# Redesigning an antibody against an HPt domain

The starting design is an antibody Fv that sits across a helix and neighbouring loops of an HPt domain-containing protein from Edaphobacter. All structures here are modelled, and every effect on binding is predicted from them rather than measured.

Target sequence: MERGHVRPSAGDSLHLSALELILELIMDQKTEAKVDHLIAELWRKNLPSLRDRLDMLDRAAAEAASGKLTEATRAEAQSIAHKLAGNLGMFGYPKGSEVASKMEHALKTPTSETLLTLTELAKQLRQTLPGL

Starting design: VH: EVQLVESGGGLVQPDGSLRLSCAVSGYSSIDLDSMNWIRQAPGKGLEWVASVYFTGSKYYNPSVKGRITISRDDSKNTFYLQMNSLRAEDTAVYYCARFDLSGPGGAFDVWGQGTLVTVSS VL: DIQLTQSPSSLSASVGDRVTITCRASQSISEYGRNYLNWYQQKPGKAPKLLIYAASKLQSGVPSRFSGSGSGTDFTLTISSLQPEDFATYYCQQYYELPYTFGQGTKVEIK

Computed backbone of the complex, before any changes:
């Protein structure tokens, strides 16, 4: 099964619409592989930011588990989970996208029951992303 | 460490078909790479044949376009080269090779030992 | 297509000699300070082995007597002190554009 095309999110160093325009303009095989190489470079350069985002989700899960989750932390974690749900599948990690979506939903409409699931979901998210 | 093992080579008649396999083992990290077939006719240099990238994109040398298909089965950590309408000039040792994109620059950093394809004249 | 031409096609040298192999591309294979050229060593009956990537960067596990230089269309592989185990054929390779191509090879023989 192929991994499919992967594109970084709009919050990264390269805007998604710019990548789409490049792909539409490049019809010649000679230049098409340069797009794959660019995508690899963008993923590699964004790994430190990805690690920071995962750490933030872990912090939010810990705060929720201790009953100390603030609205500021909840909103930031929700935004991170939303962006990861949107782009991890495009980088070849559809299971990670699914877990991030569950985290987003728990943070978007929080209940004491759903917030308690965040610790396990954060662990599962890291398990879907080997090499981090 | 990553290891590549080719199989499926052998003797085939002109216009015949053959499927080569490349089994990948030792993966322990994120795969920013392409998997490739590179061939070497007896006493000759190296020729790139086909690639499949981590994005799913596939590319072919014009010399084999229309006769060759590369594919990848991630569930088996295996990729394939389907060769059809074989000709005498396709006689070569076929290597599978990883083109690593995870660091600065790219290169064929891991190679299998090769499998011989002989197209009888 | 980008043609790579190596010089010389073959050479004989003594252990301890400095050996220089050149690779000339039919068009520039450098862009934005990046050099899209690699060097490989191949011994008889064996698969190629990566020596140098990005024109000048030494692959892990490769002896420091190997070095690479150049940019644009002209690239050089140097072996500073030839050893008996360096008997092999050496290939340059470009990945600037498809089809990816190799030089014709330089066979190095030890006297």
């Amino acid at each position: 099964m192929e991994r499919g095309h992967v594109r970084p999110s709009a919050g990264d160093s390269l805007h998604l619409s710019a990548l789409e325009l490049i792909l539409e303009l490049i019809m010649d095989q000679k230049t098409e592989a340069k797009v794959d190489h660019l995508i690899a470079e963008l993923w590699r350069k964004n790994l430190p930011s990805l690690r920071d985002r995962l750490d933030m989700l872990d912090r939010a899960a810990a705060e929720a588990a201790s009953g100390k989750l603030t609205e500021a932390t909840r909103a930031e974690a929700q935004s991170i989970a939303h962006k990861l749900a949107g782009n991890l599948g495009m980088f070849g990690y559809p299971k990670g996208s699914e877990v991030a979506s569950k985290m987003e939903h728990a943070l978007k409409t929080p209940t004491s029951e759903t917030l308690l699931t965040l610790t396990e979901l954060a662990k599962q998210l890291r398990q879907t992303l080997p090499g981090l | 460490e990553v290891q590549l093992v080719e199989s499926g080579g052998g003797l085939v008649q002109p216009d015949g078909s053959l499927r080569l396999s490349c089994a990948v083992s030792g993966y322990s990290s994120i795969d920013l790479d392409s998997m490739n077939w590179i061939r070497q006719a007896p006493g000759k240099g190296l020729e790139w044949v086909a690639s499949v990238y981590f994005t799913g994109s596939k590319y072919y040398n014009p010399s084999v376009k229309g006769r060759i298909t590369i594919s990848r089965d991630d569930s088996k950590n295996t990729f394939y080269l389907q060769m059809n309408s074989l000709r005498a000039e396709d006689t070569a040792v076929y290597y599978c090779a990883r083109f690593d994109l995870s660091g600065p620059g790219g290169a064929f950093d891991v190679w299998g030992q090769g499998t011989l394809v002989t197209v009888s004249s | 297509d980008i043609q790579l031409t190596q010089s010389p096609s073959s050479l004989s040298a003594s252990v301890g000699d400095r050996v220089t192999i050149t690779c000339r591309a039919s068009q520039s294979i450098s862009e934005y300070g990046r050099n899209y050229l690699n060097w490989y060593q191949q011994k008889p009956g064996k698969a190629p082995k990566l020596l140098i990537y990005a024109a000048s960067k030494l692959q892990s596990g490769v002896p420091s007597r190997f070095s690479g230089s150049g940019s644009g269309t002209d690239f050089t592989l140097t072996i500073s002190s030839l050893q008996p185990e360096d008997f092999a054929t050496y290939y340059c390779q470009q990945y600037y554009e498809l089809p990816y191509t190799f030089g014709q090879g330089t066979k190095v023989e030890i006297k």

Antibody residues carry H: for the heavy chain or L: for the light chain, and target residues have no prefix. Numbering is sequential along each chain.

H:Tyr53 and H:Leu101 flank the target's His37, while H:Phe54 covers Ile39 and Ala40. H:Thr55, H:Ser57 and H:Tyr59 hydrogen-bond to Asp36. The first heavy-chain loop reaches Trp43 and Tyr93, and the light chain meets Lys30 and forms a salt bridge from L:Arg34 to Glu41.

## H:Ile30 to Val, H:Leu32 to Lys, H:Pro104 to Asp and H:Gly106 to Tyr

H:Ile30 rests on Tyr93, and H:Leu32 on Ala40 and Trp43. H:Pro104 grazes Arg44, while H:Gly106 has no lasting contact. What happens when they become valine, lysine, aspartate and tyrosine?

The variant ranks far higher and becomes the best design so far. H:Lys32 keeps the leucine's contacts and adds hydrogen bonds to Tyr93 and the Phe91 backbone. H:Val30 touches Gly131 and bonds through its backbone to Trp43. H:Tyr106 settles against His37 as H:Phe99 and L:Tyr95 leave it, and H:Asp104 finds no regular partner. Lysine plausibly fits because it combines a greasy stem with a polar tip, but no single replacement can take the credit.

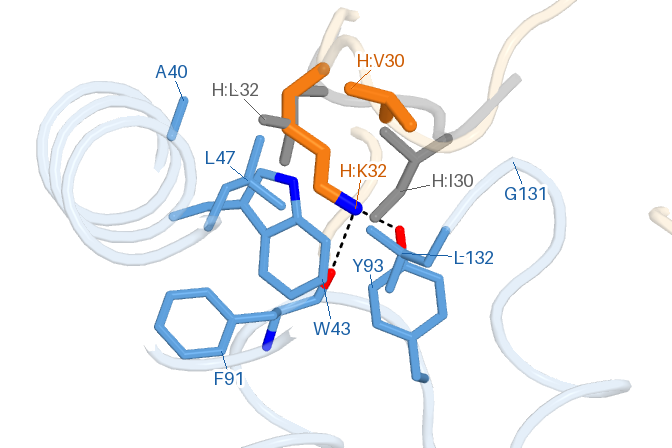
H:Leu32 to Lys and H:Ile30 to Val, with old side chains gray, new ones orange, and target residues including Ala40, Trp43, Phe91 and Tyr93 blue. Only one of the repeated predictions is pictured each time, with dashes for its possible hydrogen bonds; a bond that most other predictions lack is treated as absent in the text.

## H:Tyr53 to Phe, H:Phe54 to Leu, H:Leu101 to Met and H:Ser102 to Thr

H:Tyr53 lies over Ala33, Asp36 and His37, hydrogen-bonding to the histidine. H:Phe54 contacts Ile39, Ala40 and Phe91, H:Leu101 contacts His37 and Ala40, and H:Ser102 brushes Arg44. How do four conservative replacements fare here?

Together they are predicted to destabilize the complex greatly. No reliable pose emerges, so the new contacts are unknown. Losing the tyrosine hydroxyl or reshaping the central packing could be responsible.

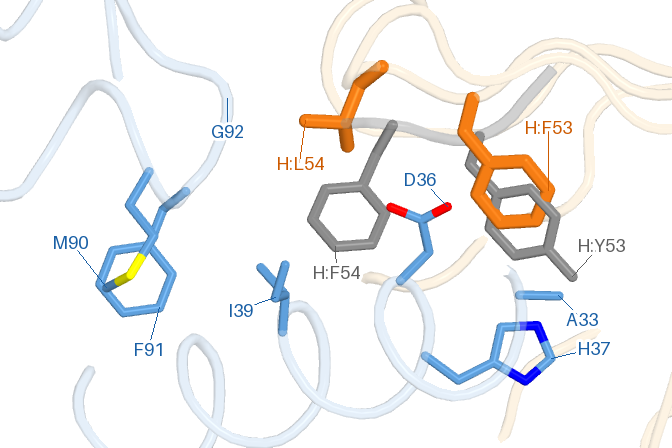
H:Tyr53 to Phe and H:Phe54 to Leu near Ala33, Asp36, His37, Ile39 and Phe91.

## H:Ser28 to Asn

H:Ser28, in the first heavy-chain loop, makes no consistent contact with the target. What does asparagine do there?

It ranks higher and is carried forward. The asparagine has no consistent contact either, and a salt bridge between L:Glu31 and Lys34 disappears, so the contacts do not explain the gain.

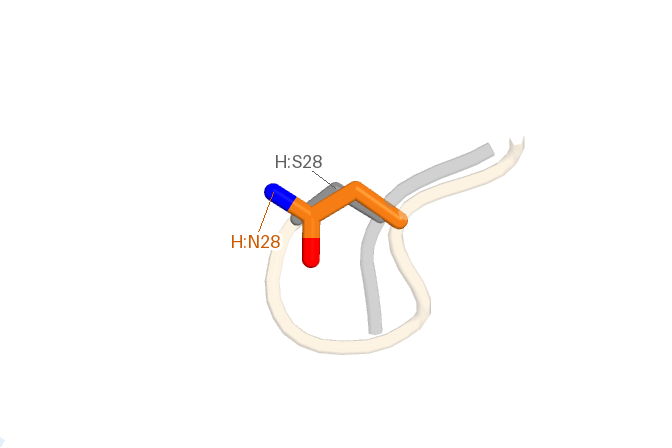
H:Ser28 to Asn, with no target residue near enough to draw.

## H:Ser29 to Asp

Next door, H:Ser29 hydrogen-bonds to Tyr93 through its backbone. Does a negative side chain matter?

The ranking is essentially unchanged, and serine stays. Aspartate preserves the bond and adds packing against Tyr93, which apparently contributes little overall.

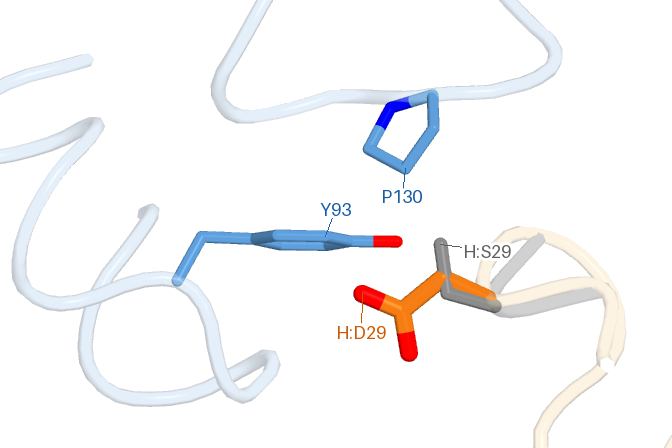
H:Ser29 to Asp beside Tyr93 and Pro130.

## H:Ser29 to Ile

What if the same serine, with its backbone bond to Tyr93, becomes a hydrophobic isoleucine?

This variant ranks lower than the best design so far. The bond to Tyr93 is gone, and H:Val30 loses its hold on Trp43, Gly131 and Leu132. Isoleucine branches close to the backbone, so it may shift the loop in a way that serine and aspartate do not.

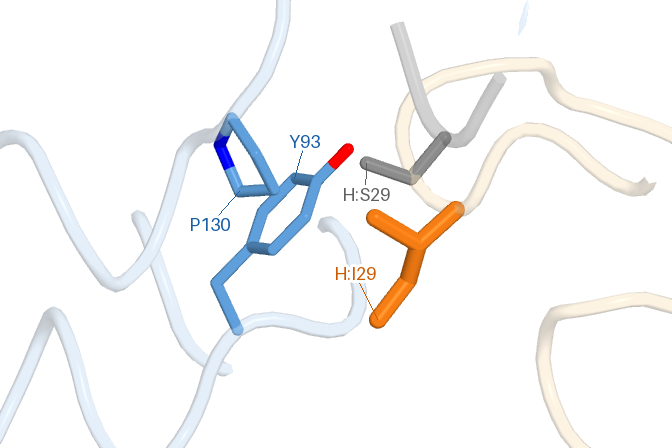
H:Ser29 to Ile beside Tyr93 and Pro130.

## L:Leu98 to Thr

In the third light-chain loop, L:Leu98 leans on Lys30 and Ala33 and shares a backbone hydrogen bond with Lys30. How does a smaller, polar threonine compare?

The two rank about level, so leucine remains. Threonine keeps that bond and adds another to the Lys30 backbone, but the leucine's packing is lost, as is a salt bridge from L:Glu97 to Lys30. With new contacts nearby at Ala33 and Lys34, gains and losses may cancel.

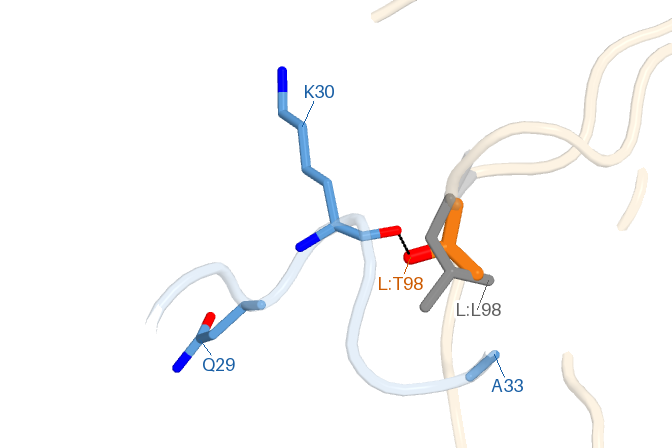
L:Leu98 to Thr with Gln29, Lys30 and Ala33.

## H:Leu101 to Gln

H:Leu101, in the third heavy-chain loop, presses against His37 and Ala40, and its backbone now bonds to Arg44. What follows from putting glutamine here?

A large destabilization is predicted, and the variant cannot be placed on the target with confidence. A likely reason is that a polar amide is costly to bury where leucine offers only hydrocarbon.

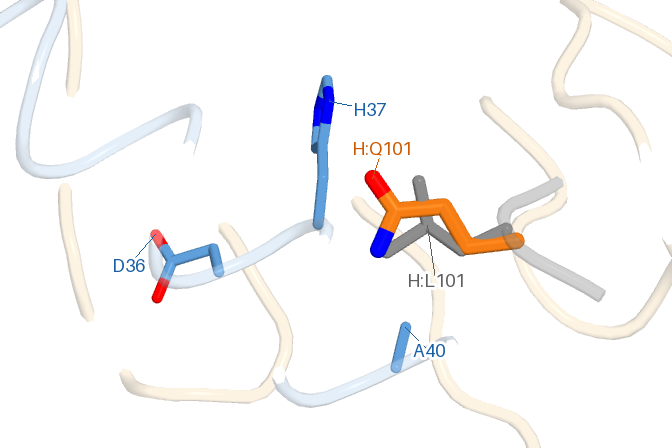
H:Leu101 to Gln with Asp36, His37 and Ala40.

## H:Ser29 to Met, H:Leu101 to Phe, L:Arg34 to Lys and L:Tyr96 to Asp

The backbones of H:Ser29 and L:Tyr96 bond to Tyr93 and Lys34, respectively. H:Leu101 covers His37 and Ala40, and L:Arg34 pairs with Glu41. Where does a variant replacing all four rank?

It ranks far lower, with no dependable pose to inspect. Phenylalanine may be too bulky for the leucine's place, although any of the other replacements could contribute.

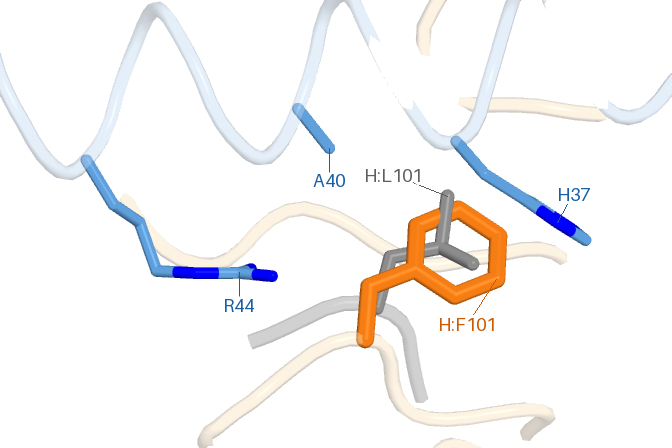
H:Leu101 to Phe with His37, Ala40 and Arg44.

## H:Tyr106 to Leu

H:Tyr106 rests against His37 from the third heavy-chain loop. What is the effect of exchanging its ring for leucine?

The replacement is predicted to destabilize the complex, so tyrosine stays. Leucine still touches His37, and H:Ser29 even gains a bond to the Pro130 backbone. A flat aromatic ring probably matches the histidine better than a branched chain does.

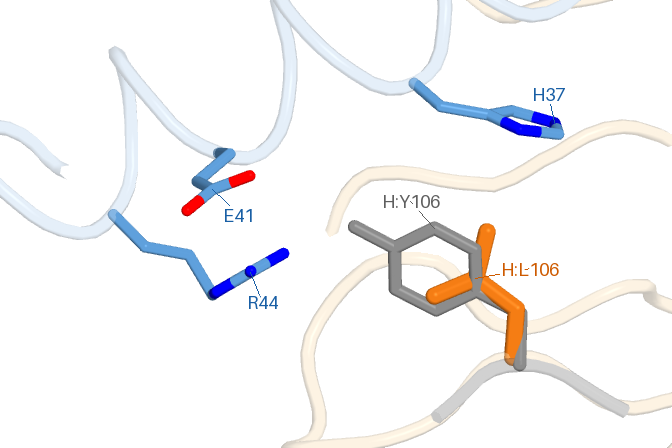
H:Tyr106 to Leu with His37, Glu41 and Arg44.

## L:Tyr96 to Glu

L:Tyr96, in the third light-chain loop, reaches the target's Lys34 through a backbone hydrogen bond. What comes of placing a negative charge here?

Predicted stability hardly moves, and the replacement is not kept. Both L:Glu96 and L:Glu31 form salt bridges with Lys34. Charged groups give up favorable contact with water when they pair, which may offset their attraction.

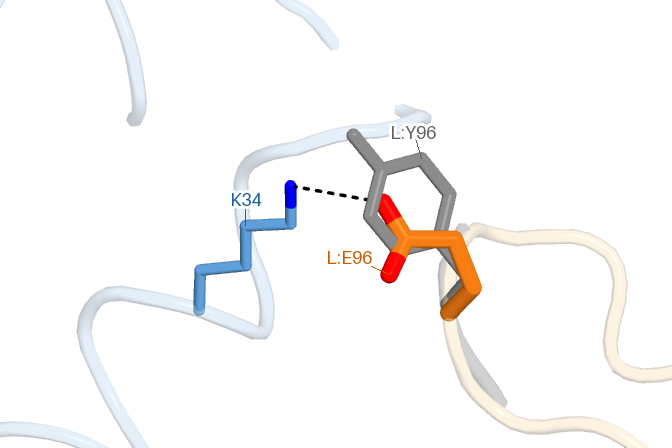
L:Tyr96 to Glu beside Lys34.

## H:Leu101 to Glu

H:Leu101 sits on His37 and Ala40, with its backbone bonded to the positively charged Arg44. How does glutamate fare in this setting?

It ranks far below leucine and yields no trustworthy pose. Taken with the glutamine variant, this suggests that the position needs nonpolar packing, even with an opposite charge nearby.

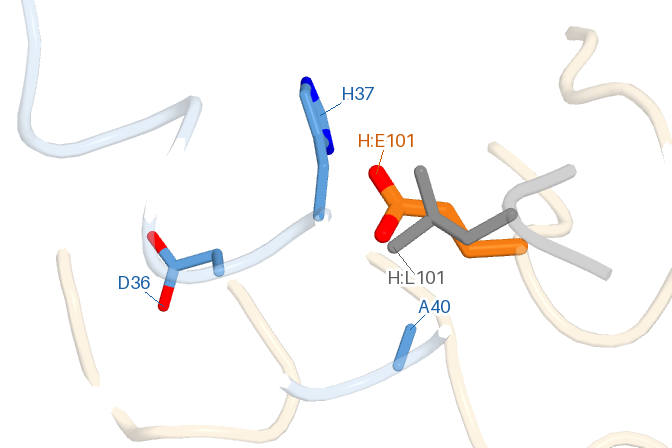
H:Leu101 to Glu with Asp36, His37 and Ala40.

## H:Tyr53 to Trp

From the second heavy-chain loop, H:Tyr53 spans Ala33, Asp36 and His37 and hydrogen-bonds to the last. What does a larger aromatic side chain change?

Tryptophan is predicted to destabilize the complex severely. It still meets Asp36 and His37, but loses Ala33 and the hydrogen bond. H:Leu101 also parts from His37 and Arg44, although H:Tyr59 and H:Tyr60 gain contacts with Gln29. The bigger ring seems to disturb the central fit more than those outer contacts can repay.

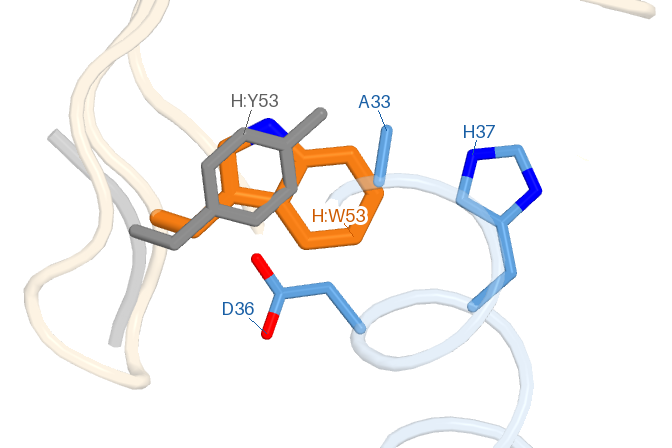
H:Tyr53 to Trp with Ala33, Asp36 and His37.

## H:Thr55 to Ala

In the same loop, H:Thr55 hydrogen-bonds to Asp36 and lies against both Asp36 and Ile39. What happens when it becomes alanine?

The replacement is predicted to stabilize the complex, giving a new best design so far. Alanine only skims Gly89, Met90 and Gly92, while H:Phe54 gains contact with Asp36. The smaller side chain may let that ring settle, and the lost bond may be dispensable because H:Ser57 and H:Tyr59 still engage Asp36.

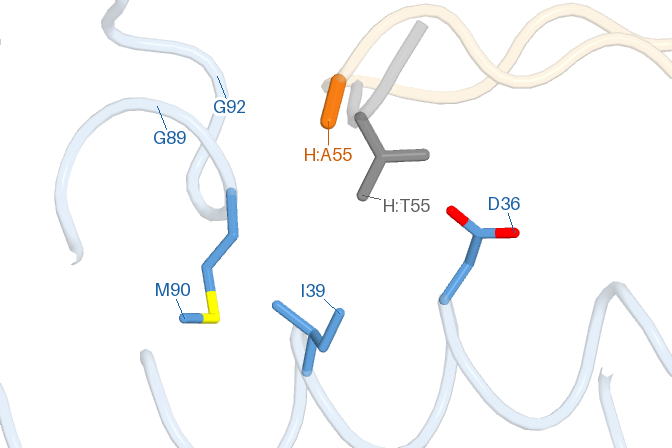
H:Thr55 to Ala with Asp36, Ile39, Gly89, Met90 and Gly92.

## H:Gly103 to Gln

H:Gly103, in the third heavy-chain loop, bonds to Arg44 through its backbone. What does adding a glutamine side chain do?

The variant ranks about the same, and glycine stays. Glutamine makes only glancing contact with Arg44, which gains a bond to H:Tyr106 instead. H:Ser29 adds a bond to Tyr93, while H:Lys32 leaves Ala40. These exchanges appear to balance.

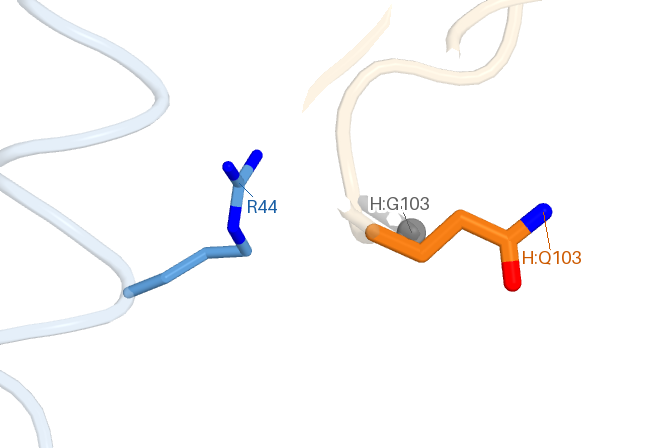
H:Gly103 to Gln beside Arg44.

## The final design and what the target favors

The best design overall ranks far higher than the start. It carries H:Ser28 to Asn, H:Ile30 to Val, H:Leu32 to Lys, H:Thr55 to Ala, H:Pro104 to Asp and H:Gly106 to Tyr, with the light chain unchanged.

Final design: VH: EVQLVESGGGLVQPDGSLRLSCAVSGYNSVDKDSMNWIRQAPGKGLEWVASVYFAGSKYYNPSVKGRITISRDDSKNTFYLQMNSLRAEDTAVYYCARFDLSGDGYAFDVWGQGTLVTVSS VL: DIQLTQSPSSLSASVGDRVTITCRASQSISEYGRNYLNWYQQKPGKAPKLLIYAASKLQSGVPSRFSGSGSGTDFTLTISSLQPEDFATYYCQQYYELPYTFGQGTKVEIK

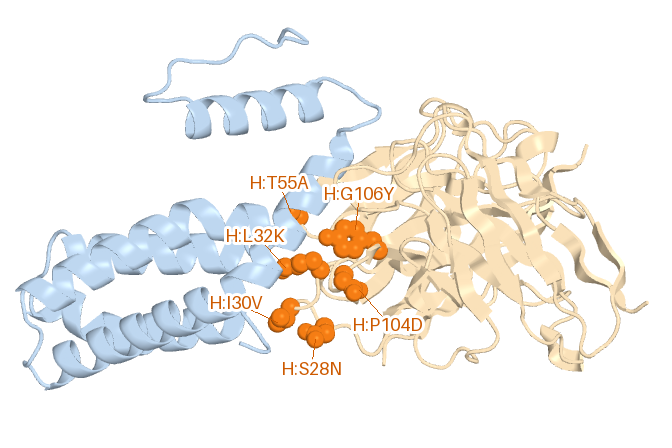
The whole final complex, with the target pale blue, the binder pale orange and the side chains that differ from the start as orange spheres.

The predictions favor a close fit around His37 and Ala40: a hydrogen-bonding tyrosine at H:53, a nonpolar leucine at H:101 and an aromatic ring at H:106. Near Asp36, they favor a small residue at H:55, alongside H:Phe54 and the hydroxyls of H:Ser57 and H:Tyr59. Toward Trp43 and Tyr93, H:Val30 and H:Lys32 are supported only as part of a group, and H:Asn28 helps for no visible reason.

They disfavor polar or acidic side chains at H:101, tryptophan at H:53 and isoleucine at H:29. Extra polar contacts from the light chain to Lys30 or Lys34 bring no clear predicted gain, so preserving the fit around His37 comes first.